Biochemist: A phenylalanine stands out on the target helix, where a hydrophobic stretch meets a run of charged residues. It belongs to a putative DNA-invertase from Pseudomonadota, and the design is a 66-residue minibinder.

The target sequence: MSRIFAYCRISTLDQTTENQRREIESAGFKIKPQQIIEEHISGSAATSERPGFNRLLARLKCGDQLIVTKLDRLGCNAMDIRKTVEQLTETGIRVHCLALGGIDLTSPTGKMMMQVISAVAEFERDLLLERTHSGIVRARGAGKRFWSTTCVK

The starting binder: SEKEFYERLLRRFKRAASEIIKKFNKALKETDDPEEKKILAAMRKAAKKLLESRLKEIEELIKEAS

Here is the predicted structure of the unmutated complex.
Amino acid sequence: MSRIFAYCRISTLDQTTENQRREIESAGFKIKPQQIIEEHISGSAATSERPGFNRLLARLKCGDQLIVTKLDRLGCNAMDIRKTVEQLTETGIRVHCLALGGIDLTSPTGKMMMQVISAVAEFERDLLLERTHSGIVRARGAGKRFWSTTCVK
Amino acid sequence: SEKEFYERLLRRFKRAASEIIKKFNKALKETDDPEEKKILAAMRKAAKKLLESRLKEIEELIKEAS
């Protein structure tokens, strides 16, 4: 028997996961409440830094399904999303994204979207490596940090 | 130079983006099922938006390096 889990993430106190849960139900997925993982954490946090997501990963087994409403729930940037989806698929988890018509990301159609993510991730990686390798560091106000290509840790 | 790096990145990314969109266009052409067409069209739209956003980012980096 395959189990179905959902991961719902919000980044502000003014949002609720209720809308995400309703969207999942409207797509025809019936998920036990204890298999709906809800987390209040910034979207800029890498998935490796998300306690709720890591606890979910520890529960998932080969043959399980994971539902998210959008791909940005699975990472802070394209590099993180690609790593996260690869990790899930290597474990034997089928990932469905409702914003993409609920398709399985391992399906032929889902793999086309993962090619998009991979192209963006390669761009992000090349940009990060060039800035690090060339020694070019951009200062921004009182604090220095890398933008857009690096997750906040 | 920094500008030359971004110009090379832009060319490489444009080529990759073009090939991906060609694959979506081909899949849409070969699909007769209305529901599958609808999903593929939505995915192509989302893909175009994401790829174009990154292209604009590279173009801005080139302008800043000029």

Structural biologist: That is target Phe123, and both binder helices lie against it. Every structure here is computed, and every change in binding is a model's estimate rather than a measurement. Each trial modifies the best design so far, the template.

Biochemist: The first trial makes Ile20Pro and Ala47Ser in the binder, where both old residues touch target Val116. How does it stack up against the template?

Structural biologist: Roughly level in predicted binding, so the template stays. Both new residues keep Val116, and Pro20 adds target Gln115, while binder Phe24 and Ala27 lose contacts. Proline usually strains a helix, and the contacts don't explain why it is tolerated.

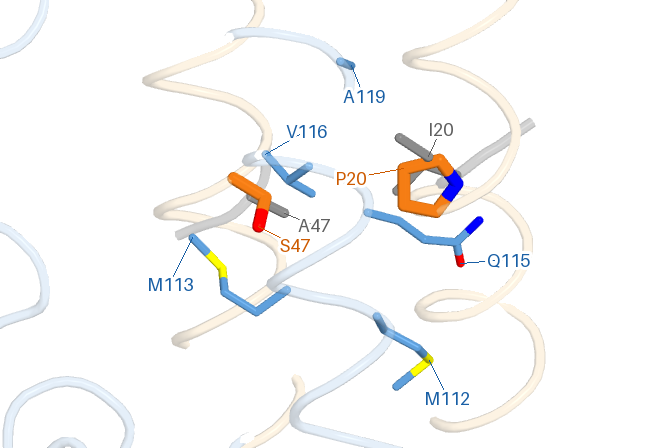
Ile20Pro and Ala47Ser near target Gln115 and Val116, with old side chains gray, new ones orange and target residues blue. Only one of the repeated predictions is pictured each time, with dashes for its possible hydrogen bonds; the text follows the consensus of the predictions, so the two can differ.

Biochemist: Binder Leu50 rests on target Val120, and Glu57 on Phe123. Do Leu50Met and Glu57Met damage binding?

Structural biologist: They don't; predicted binding improves, and both enter the template. Met50 reaches target Met113 and Ile117, Met57 keeps Phe123, and binder Arg54 gains a salt bridge to target Glu124. Flexible, nonpolar methionine plausibly fits this greasy surface, though neither substitution can be credited alone.

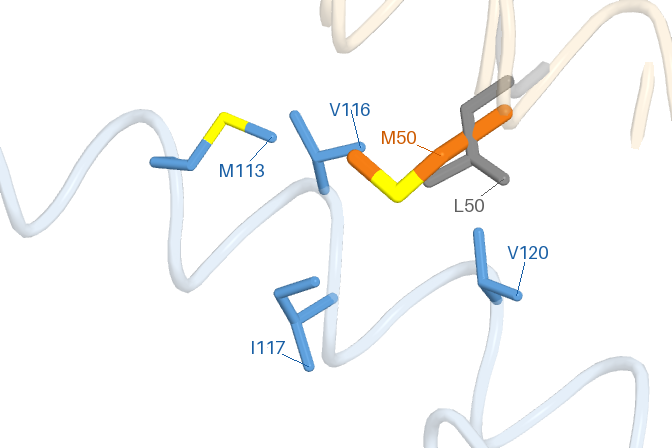
Leu50Met with target Met113, Val116, Ile117 and Val120.

Biochemist: Binder Leu9 touches target Phe123 and Asp126, and Met57 shares Phe123. Is binding up, down or flat after Leu9Tyr and Met57Glu?

Structural biologist: Far down in the prediction, so both are dropped. Tyr9 lies against Phe123 and hydrogen-bonds to its backbone, but Glu57 only grazes that residue, and binder Phe13 loses target Val120. The larger ring may disturb packing, and the restored charge may cover Phe123 poorly.

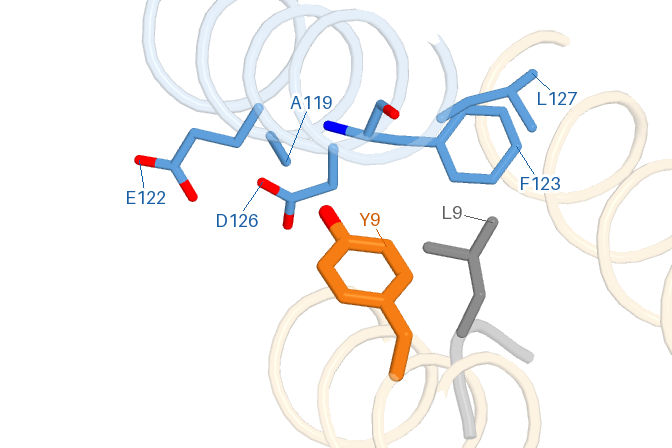
Leu9Tyr with target Phe123, Asp126 and Leu127.

Biochemist: Binder Lys23 hydrogen-bonds to target Gln115, and Leu51 sits on Val116. Tell me if Lys23Leu with Leu51Tyr compromises binding.

Structural biologist: No, modelled binding is intact, and the template is unchanged. Tyr51 spans target Val116 and Val120, while Leu23 gives up the hydrogen bond and merely brushes Met112 and Gln115. A gain and a loss may cancel.

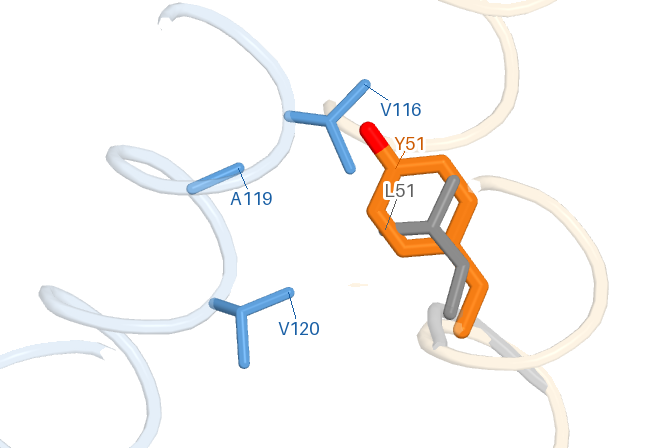
Leu51Tyr with target Val116, Ala119 and Val120.

Biochemist: Binder Met43 nestles among target Leu100, Ile103, Thr109 and Met113, and Leu51 still meets Val116. With Met43Asn and Leu51Phe, is binding stronger or weaker?

Structural biologist: Stronger, by prediction, and both are carried forward. Asn43 loses Ile103 but keeps the others and hydrogen-bonds to the backbone of Leu100, whose loop can leave backbone groups free for an amide. Phe51 covers target Val116 and Val120. Either the polar anchor or the broader hydrophobic cover could be responsible, or both.

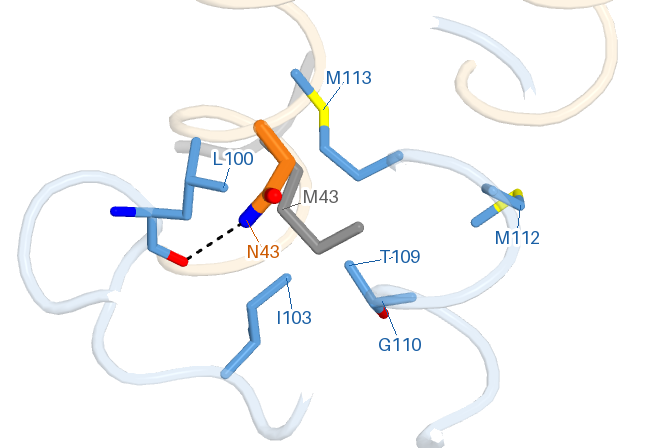
Met43Asn with target Leu100, Ile103, Thr109 and Met113.

Biochemist: Lys23Leu now comes with Glu60Tyr. Binder Lys23 bonds to target Gln115, and Glu60 has no steady partner. How does this variant compare with the template?

Structural biologist: About level in the model, so neither is kept. Tyr60 finds target Phe146, and Leu23 again forfeits the hydrogen bond. The aromatic contact may offset that loss, or both may matter little.

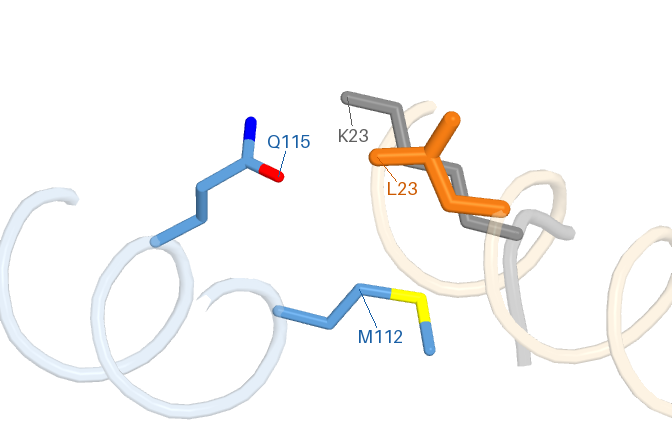
Lys23Leu with target Met112 and Gln115.

Biochemist: Binder Leu9 now touches target Phe123 and Leu127, while Arg54 lies across Val120 and Phe123 and pairs with Glu124. Assess whether Leu9Trp with Arg54Val damages binding.

Structural biologist: It does; predicted binding suffers, and the template stands. Trp9 contacts target Glu122, Phe123 and Asp126, hydrogen-bonding to the last, but leaves Leu127. Val54 touches Val120 and Phe146, losing Phe123 and the salt bridge. Binder Ala47 and Phe51 also lose contacts, so the pair may unsettle the central packing.

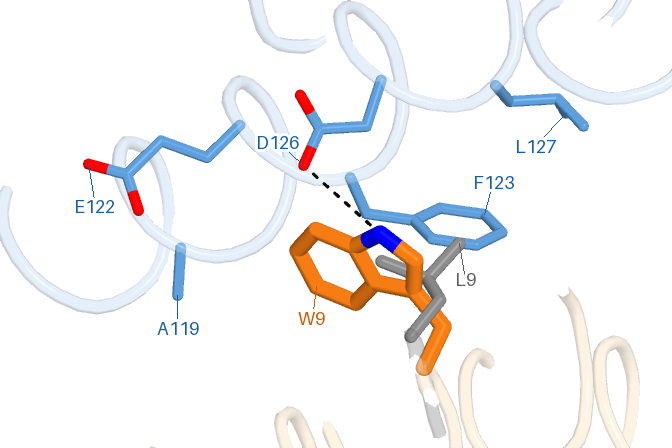
Leu9Trp with target Glu122, Phe123, Asp126 and Leu127.

Biochemist: Binder Phe5 leans on target Asp126 and Glu130. Up, down or flat after Phe5Tyr?

Structural biologist: Flat, as computed, so Phe5 stays. Tyr5 keeps both contacts and hydrogen-bonds to the Asp126 backbone, while binder Glu2 comes near the like-charged Glu130. The new bond may do little more than replace one to water.

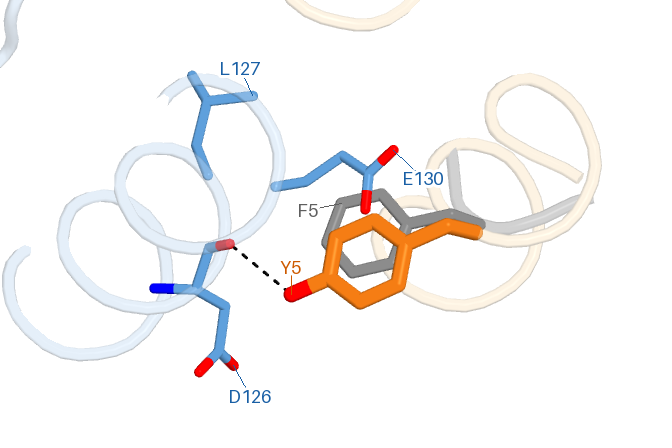
Phe5Tyr with target Asp126, Leu127 and Glu130.

Biochemist: Binder Ala46 hardly reaches target Leu100. Does Ala46Tyr compromise binding?

Structural biologist: No, predicted binding holds steady, and the template keeps alanine. Tyr46 settles against target Leu71, Leu100 and Met113. There appears to be room for a ring, though the contacts don't explain why filling it brings no gain.

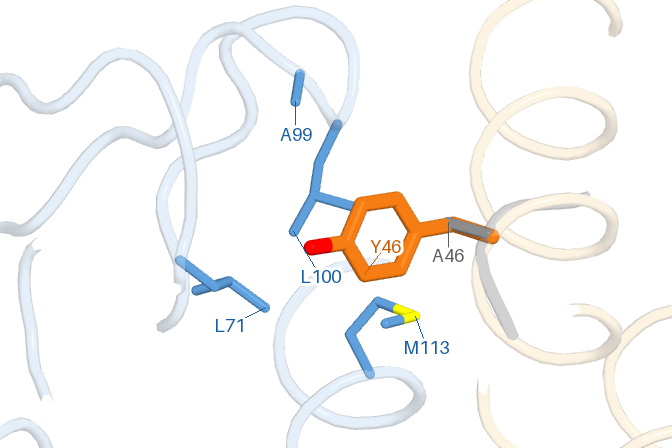
Ala46Tyr with target Leu71, Leu100 and Met113.

Biochemist: Binder Ala42 makes no lasting contact with the target. Is binding stronger or weaker with Ala42Leu?

Structural biologist: Stronger in the prediction, and Leu42 joins the template. It reaches target Leu100, and this substitution comes alone, so the credit is its own. The longer side chain probably shields hydrophobic surface on the loop that binder Asn43 already holds.

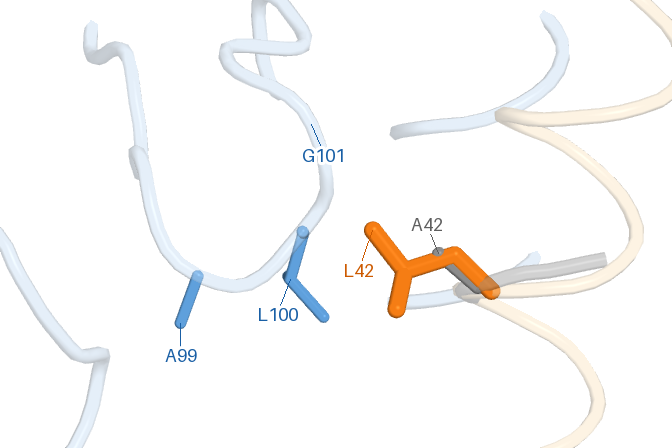
Ala42Leu with target Ala99, Leu100 and Gly101.

Biochemist: Take Leu9Met with Arg54Gln. The leucine touches target Phe123 and Leu127, and the arginine Val120, Phe123 and Glu124. Where does that stand against the template?

Structural biologist: Roughly level in modelled binding, so neither is adopted. Met9 keeps both partners and adds target Asp126. Gln54 retains Val120 and Phe123 without the salt bridge, which suggests that the charge pair is dispensable, at least alongside Met9.

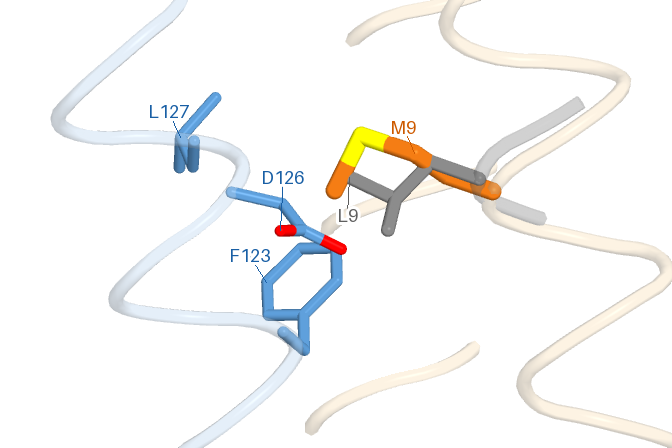
Leu9Met with target Phe123, Asp126 and Leu127.

Biochemist: Binder Leu61 rests against target Leu127. Does Leu61Ala damage binding?

Structural biologist: It doesn't; predicted binding is stable, and the template stays as it is. Ala61 meets target Phe146 instead, while binder Phe5 picks up Leu127. Such rearranged contacts may make up for the shorter side chain.

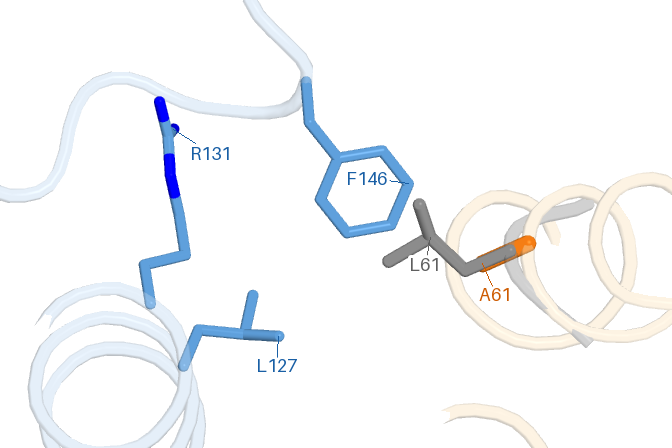
Leu61Ala with target Leu127, Arg131 and Phe146.

Biochemist: Binder Ile20 contacts target Gln115 and Val116, and Arg54 has its packing and its bridge to Glu124. Up, down or flat after Ile20Leu and Arg54His?

Structural biologist: Flat in the model, and neither is carried forward. Leu20 keeps the same partners, and His54 lies on target Val120 and Phe123 with a hydrogen bond to Glu124. Each seems to do much of its predecessor's job.

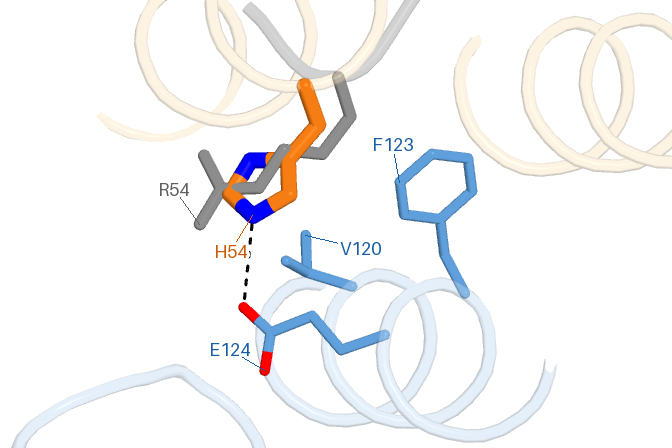
Arg54His with target Val120, Phe123 and Glu124.

Biochemist: Binder Ala46 skims target Leu100 and Met113, and Arg54 still meets Val120, Phe123 and Glu124. Tell me if Ala46Phe with Arg54Trp compromises binding.

Structural biologist: No, computed binding is intact, with no change of template. Phe46 contacts target Leu100, Met113, Phe146 and Trp147. Trp54 keeps Val120 and Phe123 and adds Ala142, Gly143 and Phe146. The salt bridge goes, as do contacts from binder Phe51 and Leu61, so the rings may simply trade one patch for another.

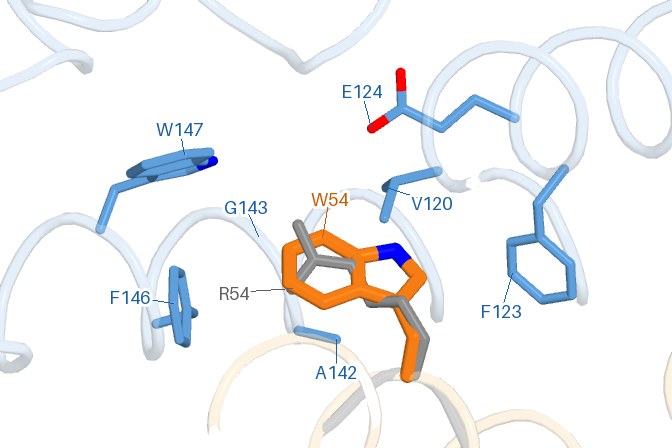
Arg54Trp, with the old binder laid onto the new pose, near target Val120, Phe123, Ala142 and Phe146.

Biochemist: Binder Ile20 lies on target Gln115 and Val116, and Lys23 bonds to Gln115. Stronger or weaker with Ile20Arg and Lys23Thr?

Structural biologist: Neither; predicted binding is about equal, so the template remains. Thr23 only brushes target Met112, but Arg20 keeps the isoleucine's contacts and takes over the hydrogen bond to Gln115. Its long stem and polar tip apparently fill both roles.

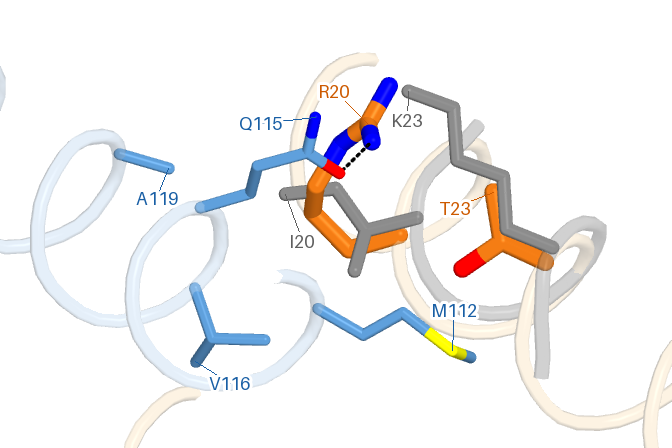
Ile20Arg and Lys23Thr with target Met112, Gln115 and Val116.

Biochemist: Binder Lys37 has no regular target partner, while Arg54 engages Val120, Phe123 and Glu124. How do Lys37Arg and Arg54His stack up against the template?

Structural biologist: Roughly level, by prediction, and neither is kept. Arg37 finds no steady partner either. His54 holds target Val120 and Phe123, this time without bonding to Glu124, which again suggests that packing matters more here than charge.

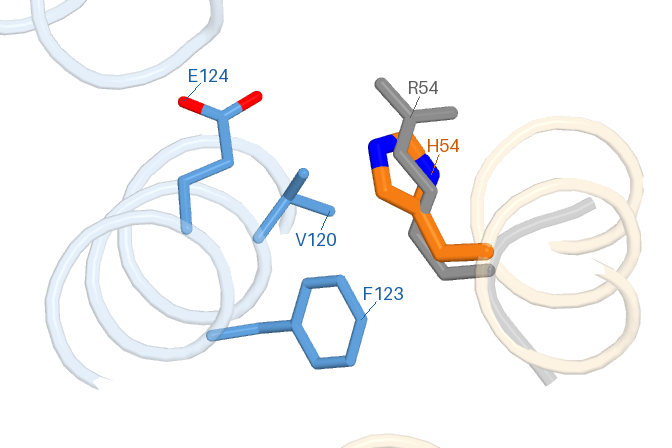
Arg54His beside target Val120, Phe123 and Glu124.

Biochemist: Which design comes out best overall?

Structural biologist: The one carrying Ala42Leu, Met43Asn, Leu50Met, Leu51Phe and Glu57Met. Its predicted binding is far better than the starting design's, and its interface is modelled with confidence.

Its sequence: SEKEFYERLLRRFKRAASEIIKKFNKALKETDDPEEKKILALNRKAAKKMFESRLKMIEELIKEAS

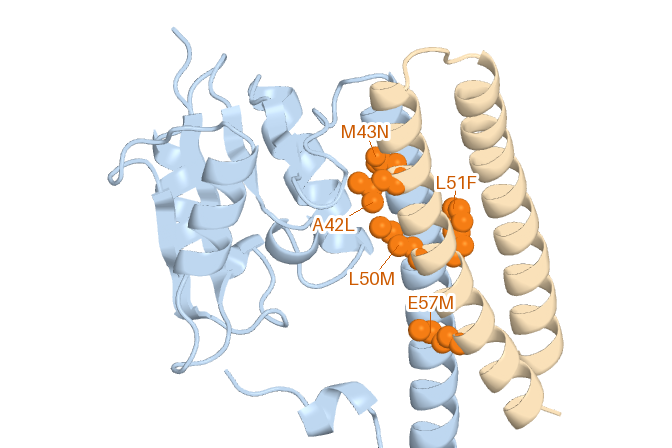
The whole final complex, with the target pale blue, the binder pale orange and side chains that differ from the start as orange spheres.

Biochemist: So what does this target want from a binder?

Structural biologist: The predictions favor hydrophobic cover along the target helix. Binder Met50 and Phe51 together cover Val116, Ile117 and Val120, while Leu9, Phe13, Arg54, Met57 and Ile58 surround target Phe123. At the target's Leu100 loop, they favor leucine at binder position 42 beside a backbone-bonding asparagine at 43. Only Leu42 shows its benefit alone; the other gains come in pairs.

Binder position 54 seems to need a side chain that spans Val120 and Phe123, as arginine, glutamine, histidine and tryptophan all do. Position 9 suits leucine or methionine. The combinations to avoid put a bulky aromatic at 9 together with glutamate at 57 or valine at 54. Rings at 46 or 60 and an extra hydrogen bond from position 5 bring no predicted gain in these trials, so the priority is a close fit around target Phe123, Val120 and Leu100.